# Minibinder design against a Staphylococcus aureus SarA/Rot family regulator

The target is a SarA/Rot family transcriptional regulator from Staphylococcus aureus.

Target sequence: MNDLKSKSNIKLMKRVLTTYELRKYLKKYFCLTLDNYLVLAYLDVFKNDEGKYFMRDIISYIGIDQSRIVKSVKELSKKGYLNKCRDPHCKCQYKNVHK

Starting binder sequence: GEEEEEDEEEDEDFFLMMRIAKRLMYRLFKRKVGSSPKLRREFEKQMRKLEAAEEREDEEDGEDEALRLLRIFMKDVLKLIDEFEERRRRRRRQ

Predicted starting complex, target first:
Amino acid sequence: MNDLKSKSNIKLMKRVLTTYELRKYLKKYFCLTLDNYLVLAYLDVFKNDEGKYFMRDIISYIGIDQSRIVKSVKELSKKGYLNKCRDPHCKCQYKNVHK
Amino acid sequence: GEEEEEDEEEDEDFFLMMRIAKRLMYRLFKRKVGSSPKLRREFEKQMRKLEAAEEREDEEDGEDEALRLLRIFMKDVLKLIDEFEERRRRRRRQ
């Protein structure tokens, strides 16, 4: 029993350390923040045929400050990772540019 | 059934992170380099090298080794991009 818990705790610790490495690489090599990564991960996990996403769904799922998500989406749009959708029936859609 | 699905789920989270990182590298490469067939083949060679190493890895040391190999892959791809941009700048100056 304790061996299984110890292995799970070691895996969790390795994942936390991997996250620190990811944050370092994101900043150094991509000029991206961890908030930027969370948005990109959301787009990958909830990938759909149209490649369109609602801002409210991104905010709700990730669960960090709305202003941080909005800022992150704007930064990603500037860097060409996604575009703001101009669909008149959807005011807050964002399209993954690299499809 | 419902055996140790949680351990596999944790490993899936790690592989999701690796997948996102690989996609970021591909996006960066394509945006910086465009459609150069020679450089695209070099990128694909580096990606195959990383994926082959990932398939060979065992479980206990596999995540640490995979992270190390990802770091090397990212460094090598960024070097290819940097060399391409340097040659492009030199041509524009001439």

All structures and binding outcomes here are computed predictions, not measurements.

## Round 1: E10D, F29A and L78G

Together, E10D, F29A and L78G probably leave the binder holding the target more tightly. The starting design has no reliable placement on the target, whereas this one does. The new residues make only light contact: D10 with target R15, A29 with target F30, and G78 with target Y25 and Y29. Removing two bulky side chains may let binder helices 1 and 3 approach this aromatic patch, although no single change can be credited. This design becomes the current lead.

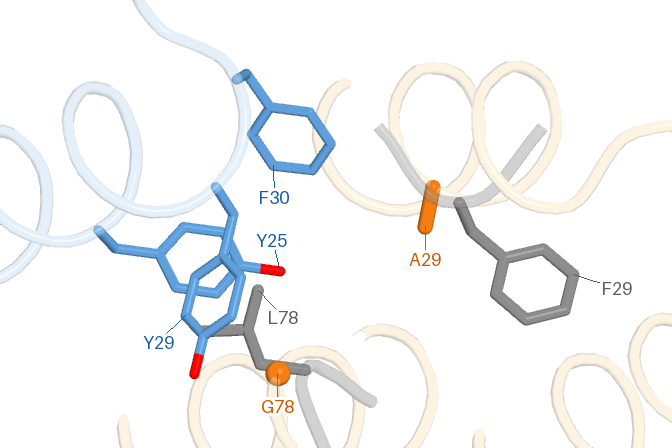
L78G and F29A near target Y25, Y29 and F30, with the old binder overlaid on the new pose, old side chains in gray, new ones in orange and target residues in blue. Dashes in these pictures mark polar contacts in a single prediction; the discussion ignores those that don't recur across predictions.

## Round 2: G1A, R27K and L28A

After G1A, R27K and L28A, the binder is expected to show a large loss in affinity relative to the current lead. Binder R27 forms a salt bridge with target D44 and a hydrogen bond to the backbone of target K99. Binder L28 rests against target F30, L32 and Y81, while G1 has no lasting contact. The variant cannot be placed with confidence, perhaps because lysine offers fewer hydrogen-bonding options and alanine leaves a hydrophobic site underfilled. The changes are dropped.

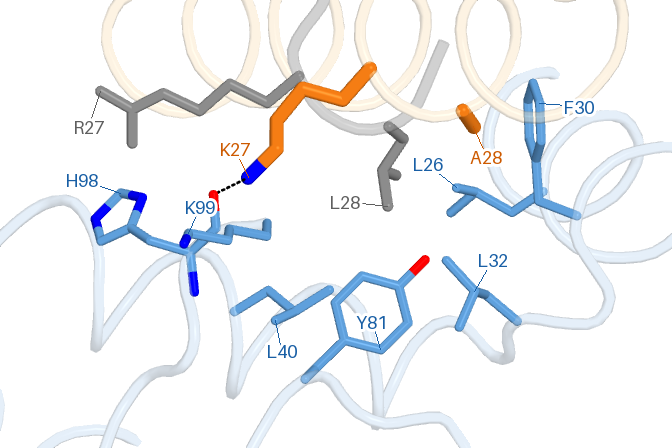
R27K and L28A beside target F30, L32, Y81 and K99.

## Round 3: L28M, K32Q and D82Y

The predicted effect of L28M, K32Q and D82Y is unfavorable for binding. In the current lead, binder K32 hydrogen-bonds to the backbone of target Y29 and lies against target F30, and binder D82 also hydrogen-bonds to Y29. The changes remove both charges and put a more flexible side chain in the L28 site. No dependable pose remains, any of the three could be responsible, and none is kept.

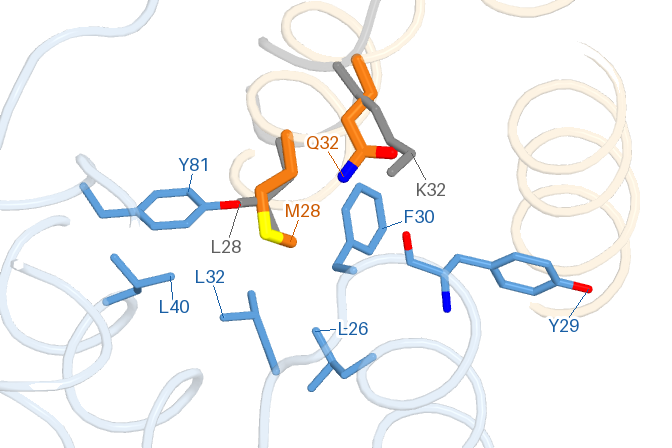
L28M and K32Q near target Y29, F30, L32 and Y81.

## Round 4: L24D

In the computational screen, L24D is predicted to weaken binding. Binder L24 sits against target Y37, L40, A41 and D44, and with aspartate the binder loses its defined position. The likely reason is that a short, charged side chain suits neither the hydrophobic surface nor the nearby negative charge of D44. Leucine stays.

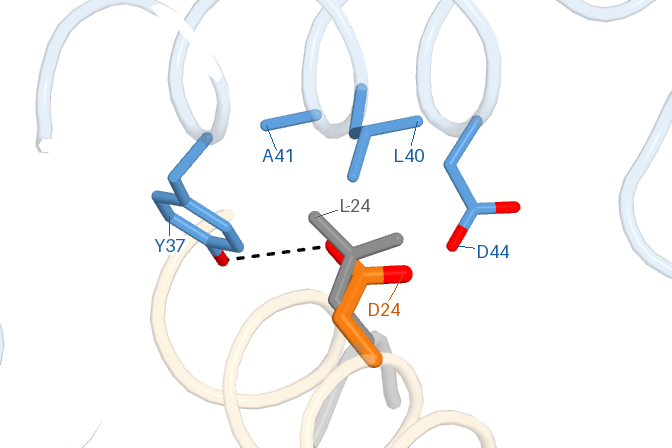
L24D among target Y37, L40, A41 and D44.

## Round 5: L70K

L70K probably leaves the binder holding the target about as tightly as the current lead does. The leucine only grazes target T18, and the lysine only grazes target E21. Contacts elsewhere shift both ways: binder F73 gains packing on target Y25, for example, while binder E63 loses its salt bridge with target R15. Position 70 appears peripheral, and the change is not adopted.

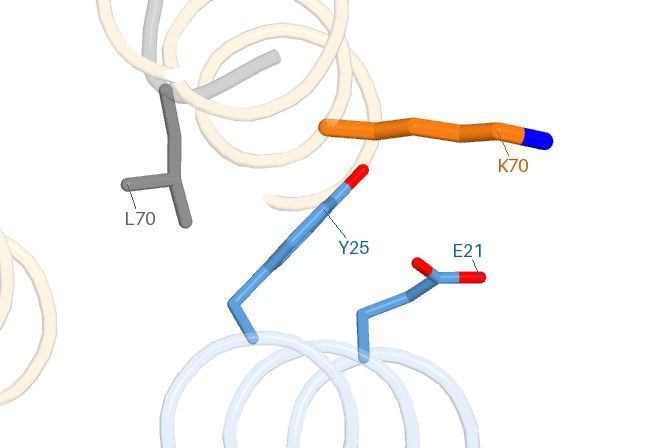
L70K near target E21 and Y25, with the old binder overlaid on the new pose.

## Round 6: D11E and F15A

After D11E and F15A, the binder is predicted to roughly match the current lead in affinity. Binder D11 has a salt bridge with target K11 that glutamate does not maintain, and neither residue at binder position 15 engages the target consistently. That salt bridge therefore seems dispensable. The current lead stands.

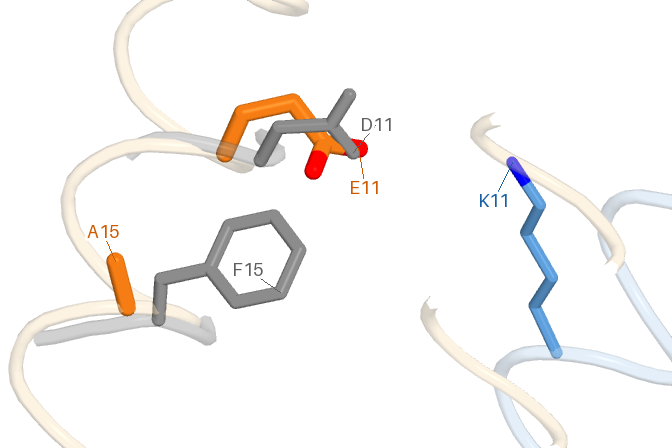
D11E and F15A, shown with target K11.

## Round 7: I20V

For I20V, the computed effect on binding is favorable. Binder I20 contacts target A41 and V45, and valine keeps both while adding target D44. Being one carbon smaller, it may let helix 1 settle more snugly on this surface. The gain comes even though binder D11 loses its salt bridge with target K11. I20V joins the current lead.

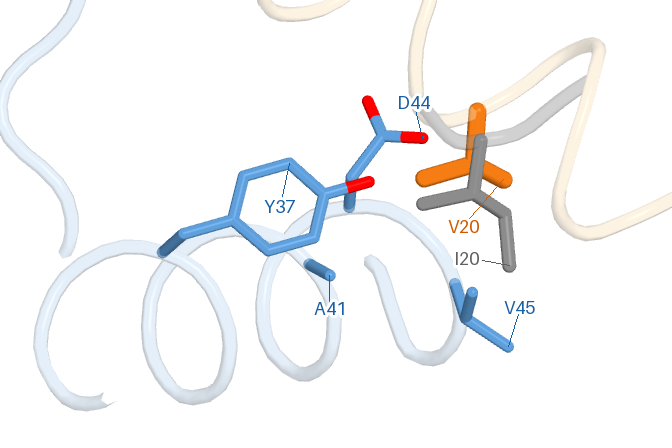
I20V against target Y37, A41, D44 and V45.

## Round 8: L24A and K32M

The screen predicts that L24A and K32M greatly weaken binding. Alanine gives up most of the side chain that covers target Y37, L40, A41 and D44. Methionine could still lie against target Y29 and F30, but it lacks the amino group with which lysine can bond to the Y29 backbone. Both losses may contribute to the absence of a credible pose, and both changes are discarded.

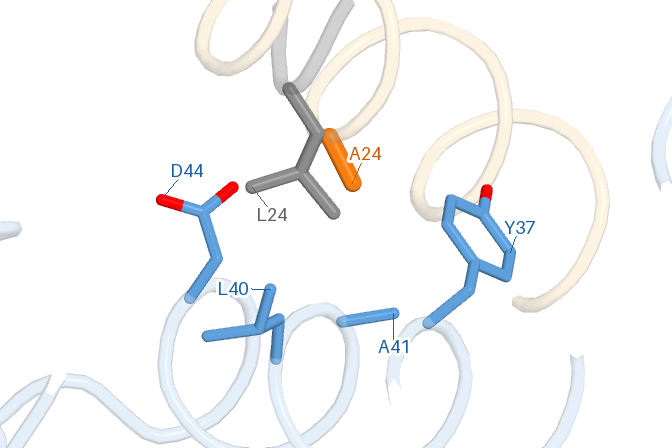
L24A facing target Y37, L40, A41 and D44.

## Round 9: R31Q, E63K and M74A

R31Q, E63K and M74A probably leave the binder holding the target far less tightly. Binder R31 hydrogen-bonds to the backbone of target K79 and leans on target Y81. Binder E63 pairs with target R15, and binder M74 covers target E21, L22 and Y25. The changes shorten the first, reverse the charge of the second and truncate the third. The model no longer finds a convincing placement, and the separate effects cannot be resolved. None is carried forward.

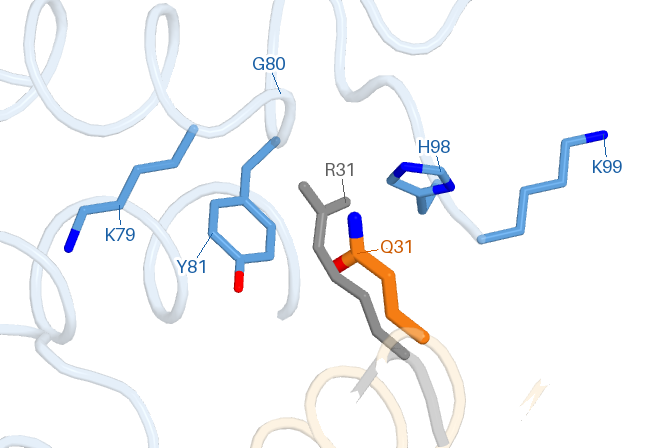
R31Q near target K79, G80 and Y81.

## Round 10: V20H, M25I and L28V

After V20H, M25I and L28V, the binder is expected to fall well below the current lead in affinity. Histidine brings a larger, polar ring to the site on target A41, D44 and V45. Binder M25 lies on target L22 and Y25, and binder L28 on target F30, L32 and Y81. Their replacements branch close to the backbone, which may limit reach and destabilize the helix. The pose becomes uncertain, and the set is rejected.

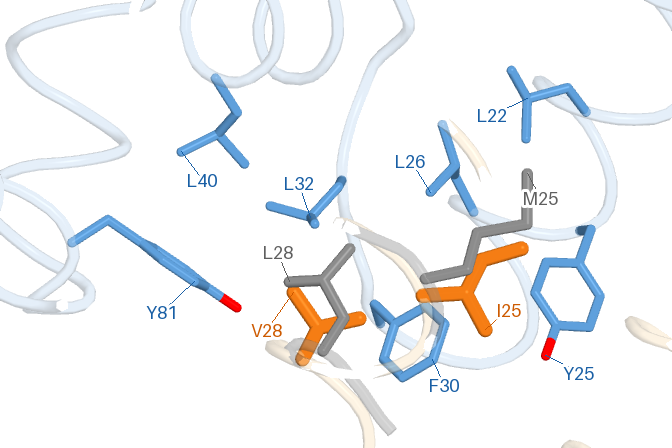
L28V and M25I beside target L22, Y25, F30, L32 and Y81.

## Round 11: K30L

The predicted effect of K30L on binding is neutral. Neither lysine nor leucine makes a persistent target contact here, so the extra hydrophobicity apparently has nothing to act on. Binder R27 gains packing against target K99 without a clear benefit. The current lead keeps K30.

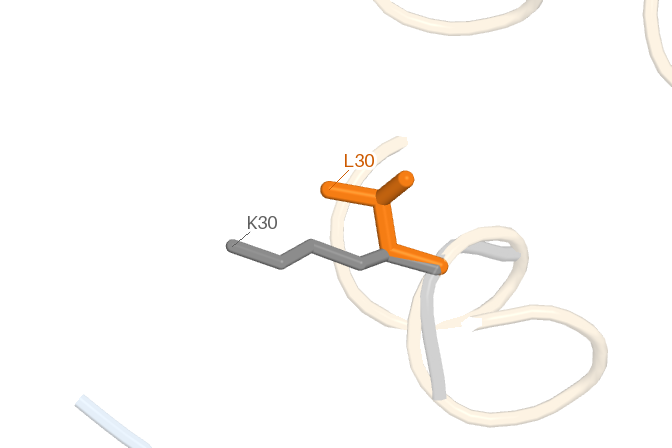
K30L, with no target residue close enough to be drawn.

## Round 12: L24I, E63D and G78F

In the computational screen, L24I, E63D and G78F are predicted to weaken binding. Isoleucine keeps the target partners of L24, while the shorter D63 pairs with target K11 instead of R15. F78 trades the glycine's backbone hydrogen bond to target Y29 for packing on target Y25, Y29 and F30. Binder D11 gains salt bridges with target K11 and R15, but binder M25, L67 and I81 lose packing on target Y25, R15 and Y29, respectively. The new ring may prop the helices away from the target, though it is not tested alone. The changes are set aside.

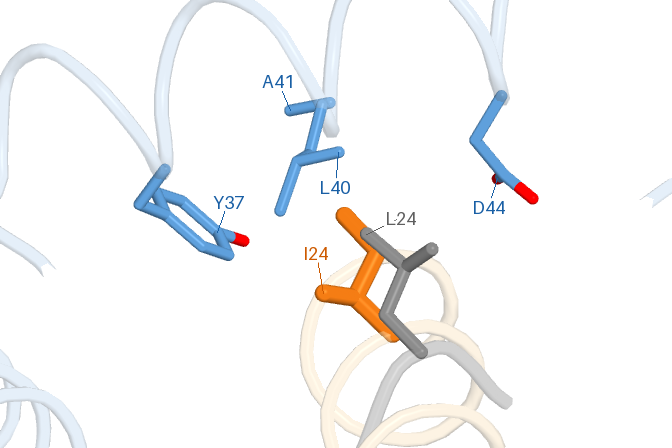
L24I against target Y37, L40, A41 and D44.

## Round 13: D11S and M25L

D11S and M25L probably leave the binder holding the target much more tightly. Position 11 has no stable target contact before or after, and L25 rests on target L22 and Y25 as methionine does. Binder E63 gains a salt bridge with target K11. Leucine may fit the patch with less flexibility, and removing the aspartate may free K11 for E63. The contacts do not fully explain so large a gain or assign it to either change. Both enter the current lead.

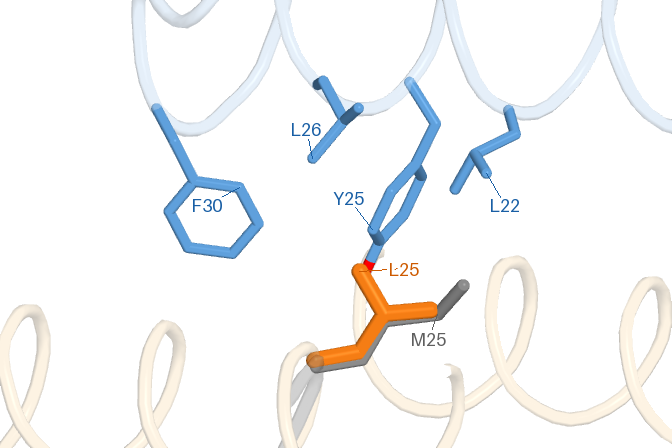
M25L beside target L22, Y25, L26 and F30.

## Round 14: K30A, K32R and R71S

After K30A, K32R and R71S, the binder is predicted to be about level with the current lead in affinity. A30 loses only a faint contact with target K99. R32 preserves the hydrogen bond to the target Y29 backbone but gives up packing on Y29 and F30. S71 hydrogen-bonds to target E21, which the arginine only brushes. The backbones of binder M74 and G78 gain hydrogen bonds to target Y25, while binder V20 loses target V45. Gains and losses seem to balance, and the current lead is retained.

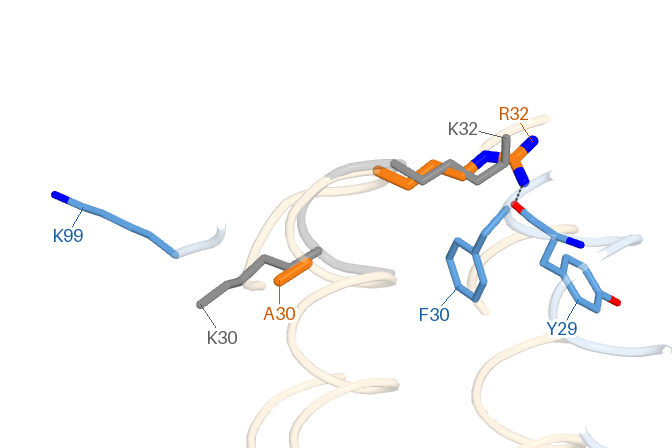
K32R and K30A near target Y29, F30 and K99.

## Round 15: F14Y

For F14Y, the computed effect on binding is strongly unfavorable. Both rings lie against target R15, so the contacts do not explain the drop. The added hydroxyl may be crowded or lack a hydrogen-bonding partner. Phenylalanine stays.

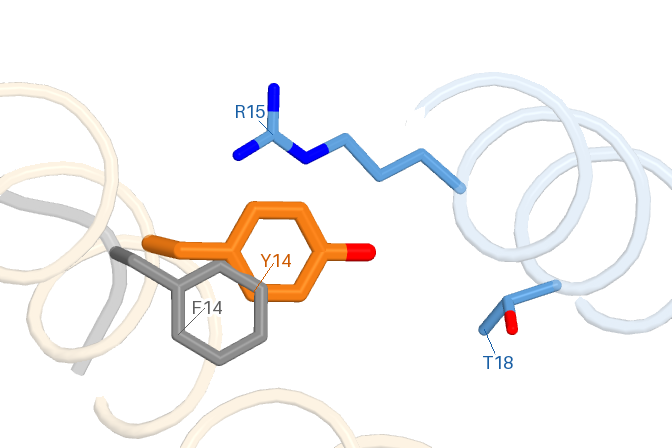
F14Y next to target R15 and T18.

## Round 16: L24I, E65A and D82E

The screen predicts that L24I, E65A and D82E weaken binding. I24 still meets target Y37, L40 and A41, and position 65 has no regular contact in either form. E82 keeps the interactions with target Y29 and adds a salt bridge with target K28, while binder D61 gains one with target K11. These contacts give no evident reason for the loss. Because L24I also appears in round 12, its shape is a plausible but unproven cause. The changes are not kept.

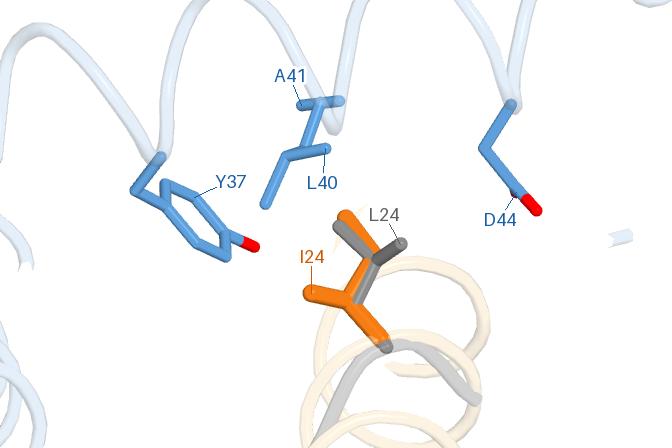
L24I among target Y37, L40, A41 and D44.

## Round 17: V77S and R93G

V77S and R93G probably leave the binder holding the target less tightly. Serine hydrogen-bonds to target Y25, which valine touches only lightly, and position 93 stays out of regular contact. The interface therefore does not account for the result. Lost hydrophobic packing within the binder, or a glycine loosening helix 3, might be responsible. The current lead is unchanged.

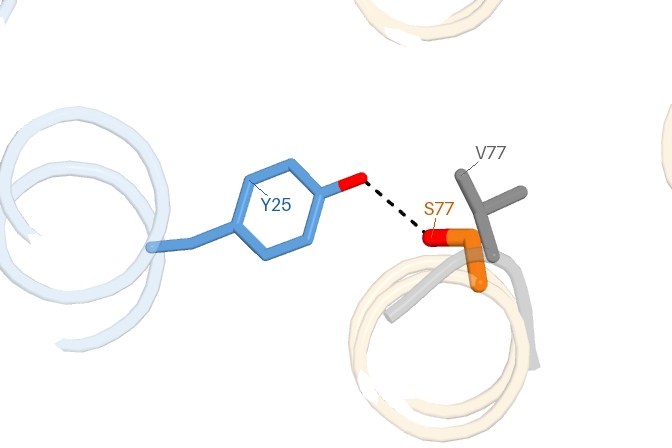
V77S near target Y25.

## Round 18: E60L, E63L and D82N

After E60L, E63L and D82N, the binder is expected to show a steep loss in affinity. Binder E60 forms a salt bridge with target K7, and binder E63 does so with target K11 and R15. The leucines lose these, leaving only a glancing contact between L63 and K11. N82 also loses the hydrogen bond and close packing with target Y29. Removing negative charge opposite a basic target helix is a likely cause, although the contribution of D82N cannot be separated. All three are dropped.

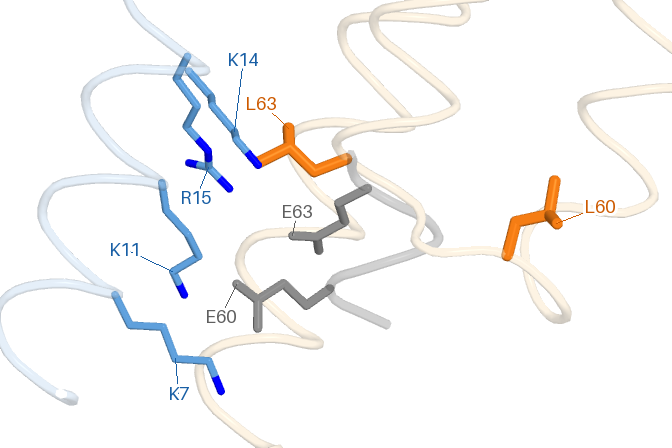
E63L and E60L opposite target K7, K11, K14 and R15.

## Round 19: L24Q and L28I

The predicted effect of L24Q and L28I is strongly unfavorable for binding. Q24 keeps contact with target L40 and hydrogen-bonds to target D44, but loses target Y37 and A41. I28 retains the partners of leucine and adds L40. Binder R27 loses its salt bridge with D44, and binder R23 comes near the like charge of target K47. The new hydrogen bond seems a poor exchange for hydrophobic packing and a salt bridge, though I28 may share the blame. Neither change is adopted.

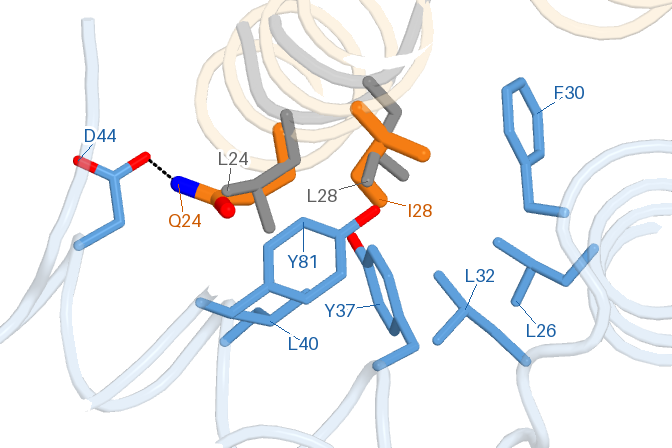
L28I and L24Q beside target F30, L32, Y37, L40, D44 and Y81.

## The best design

The design from round 13 is the best overall. It carries E10D, D11S, I20V, M25L, F29A and L78G, has a confidently modelled interface, and is predicted to bind far better than the starting design.

Final binder sequence: GEEEEEDEEDSEDFFLMMRVAKRLLYRLAKRKVGSSPKLRREFEKQMRKLEAAEEREDEEDGEDEALRLLRIFMKDVGKLIDEFEERRRRRRRQ

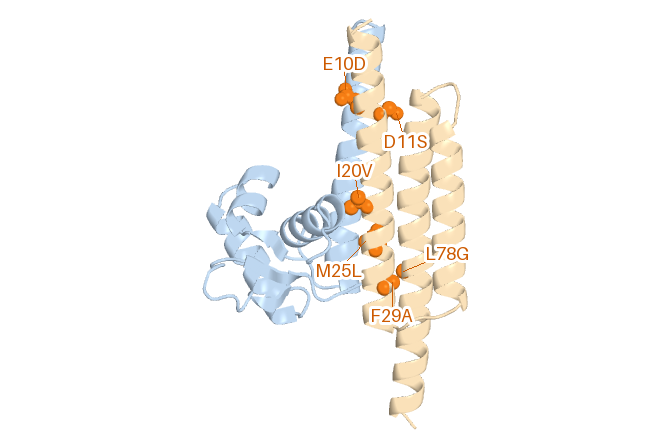
The final complex, with the target in pale blue, the binder in pale orange and side chains that differ from the start as orange spheres.

## What the target wants from a binder

On binder helix 1, the predictions favor closely fitted hydrophobic side chains: V20 on target A41 and V45, L24 on Y37, L40 and A41, L25 on L22 and Y25, and L28 on F30, L32 and Y81. Every variant replacing L24 or L28 fares worse, though usually alongside other changes. Binder F14, against target R15, is favored over tyrosine.

Basic residues flank this core. Binder R23 and R27 pair with target D44, while binder R31 and K32 reach the backbones of target K79 and Y29. Arginine also appears acceptable at position 32.

On binder helix 3, the predictions favor acidic E60, E63 and D64 opposite target K7, K11, K14 and R15. Binder L67 packs around target T18, M74 on target L22 and Y25, and I81 on target Y29 and F30, with binder D82 hydrogen-bonding to Y29. Small residues at binder positions 29 and 78 seem to suit this aromatic patch, while positions 30 and 70 tolerate the substitutions tried.

The predictions argue against polar or truncated side chains in the hydrophobic core, extra bulk at binder positions 14, 20 and 78, and removal of the acidic residues facing the basic target helix. An added hydrogen bond or salt bridge does not in itself signal better predicted binding.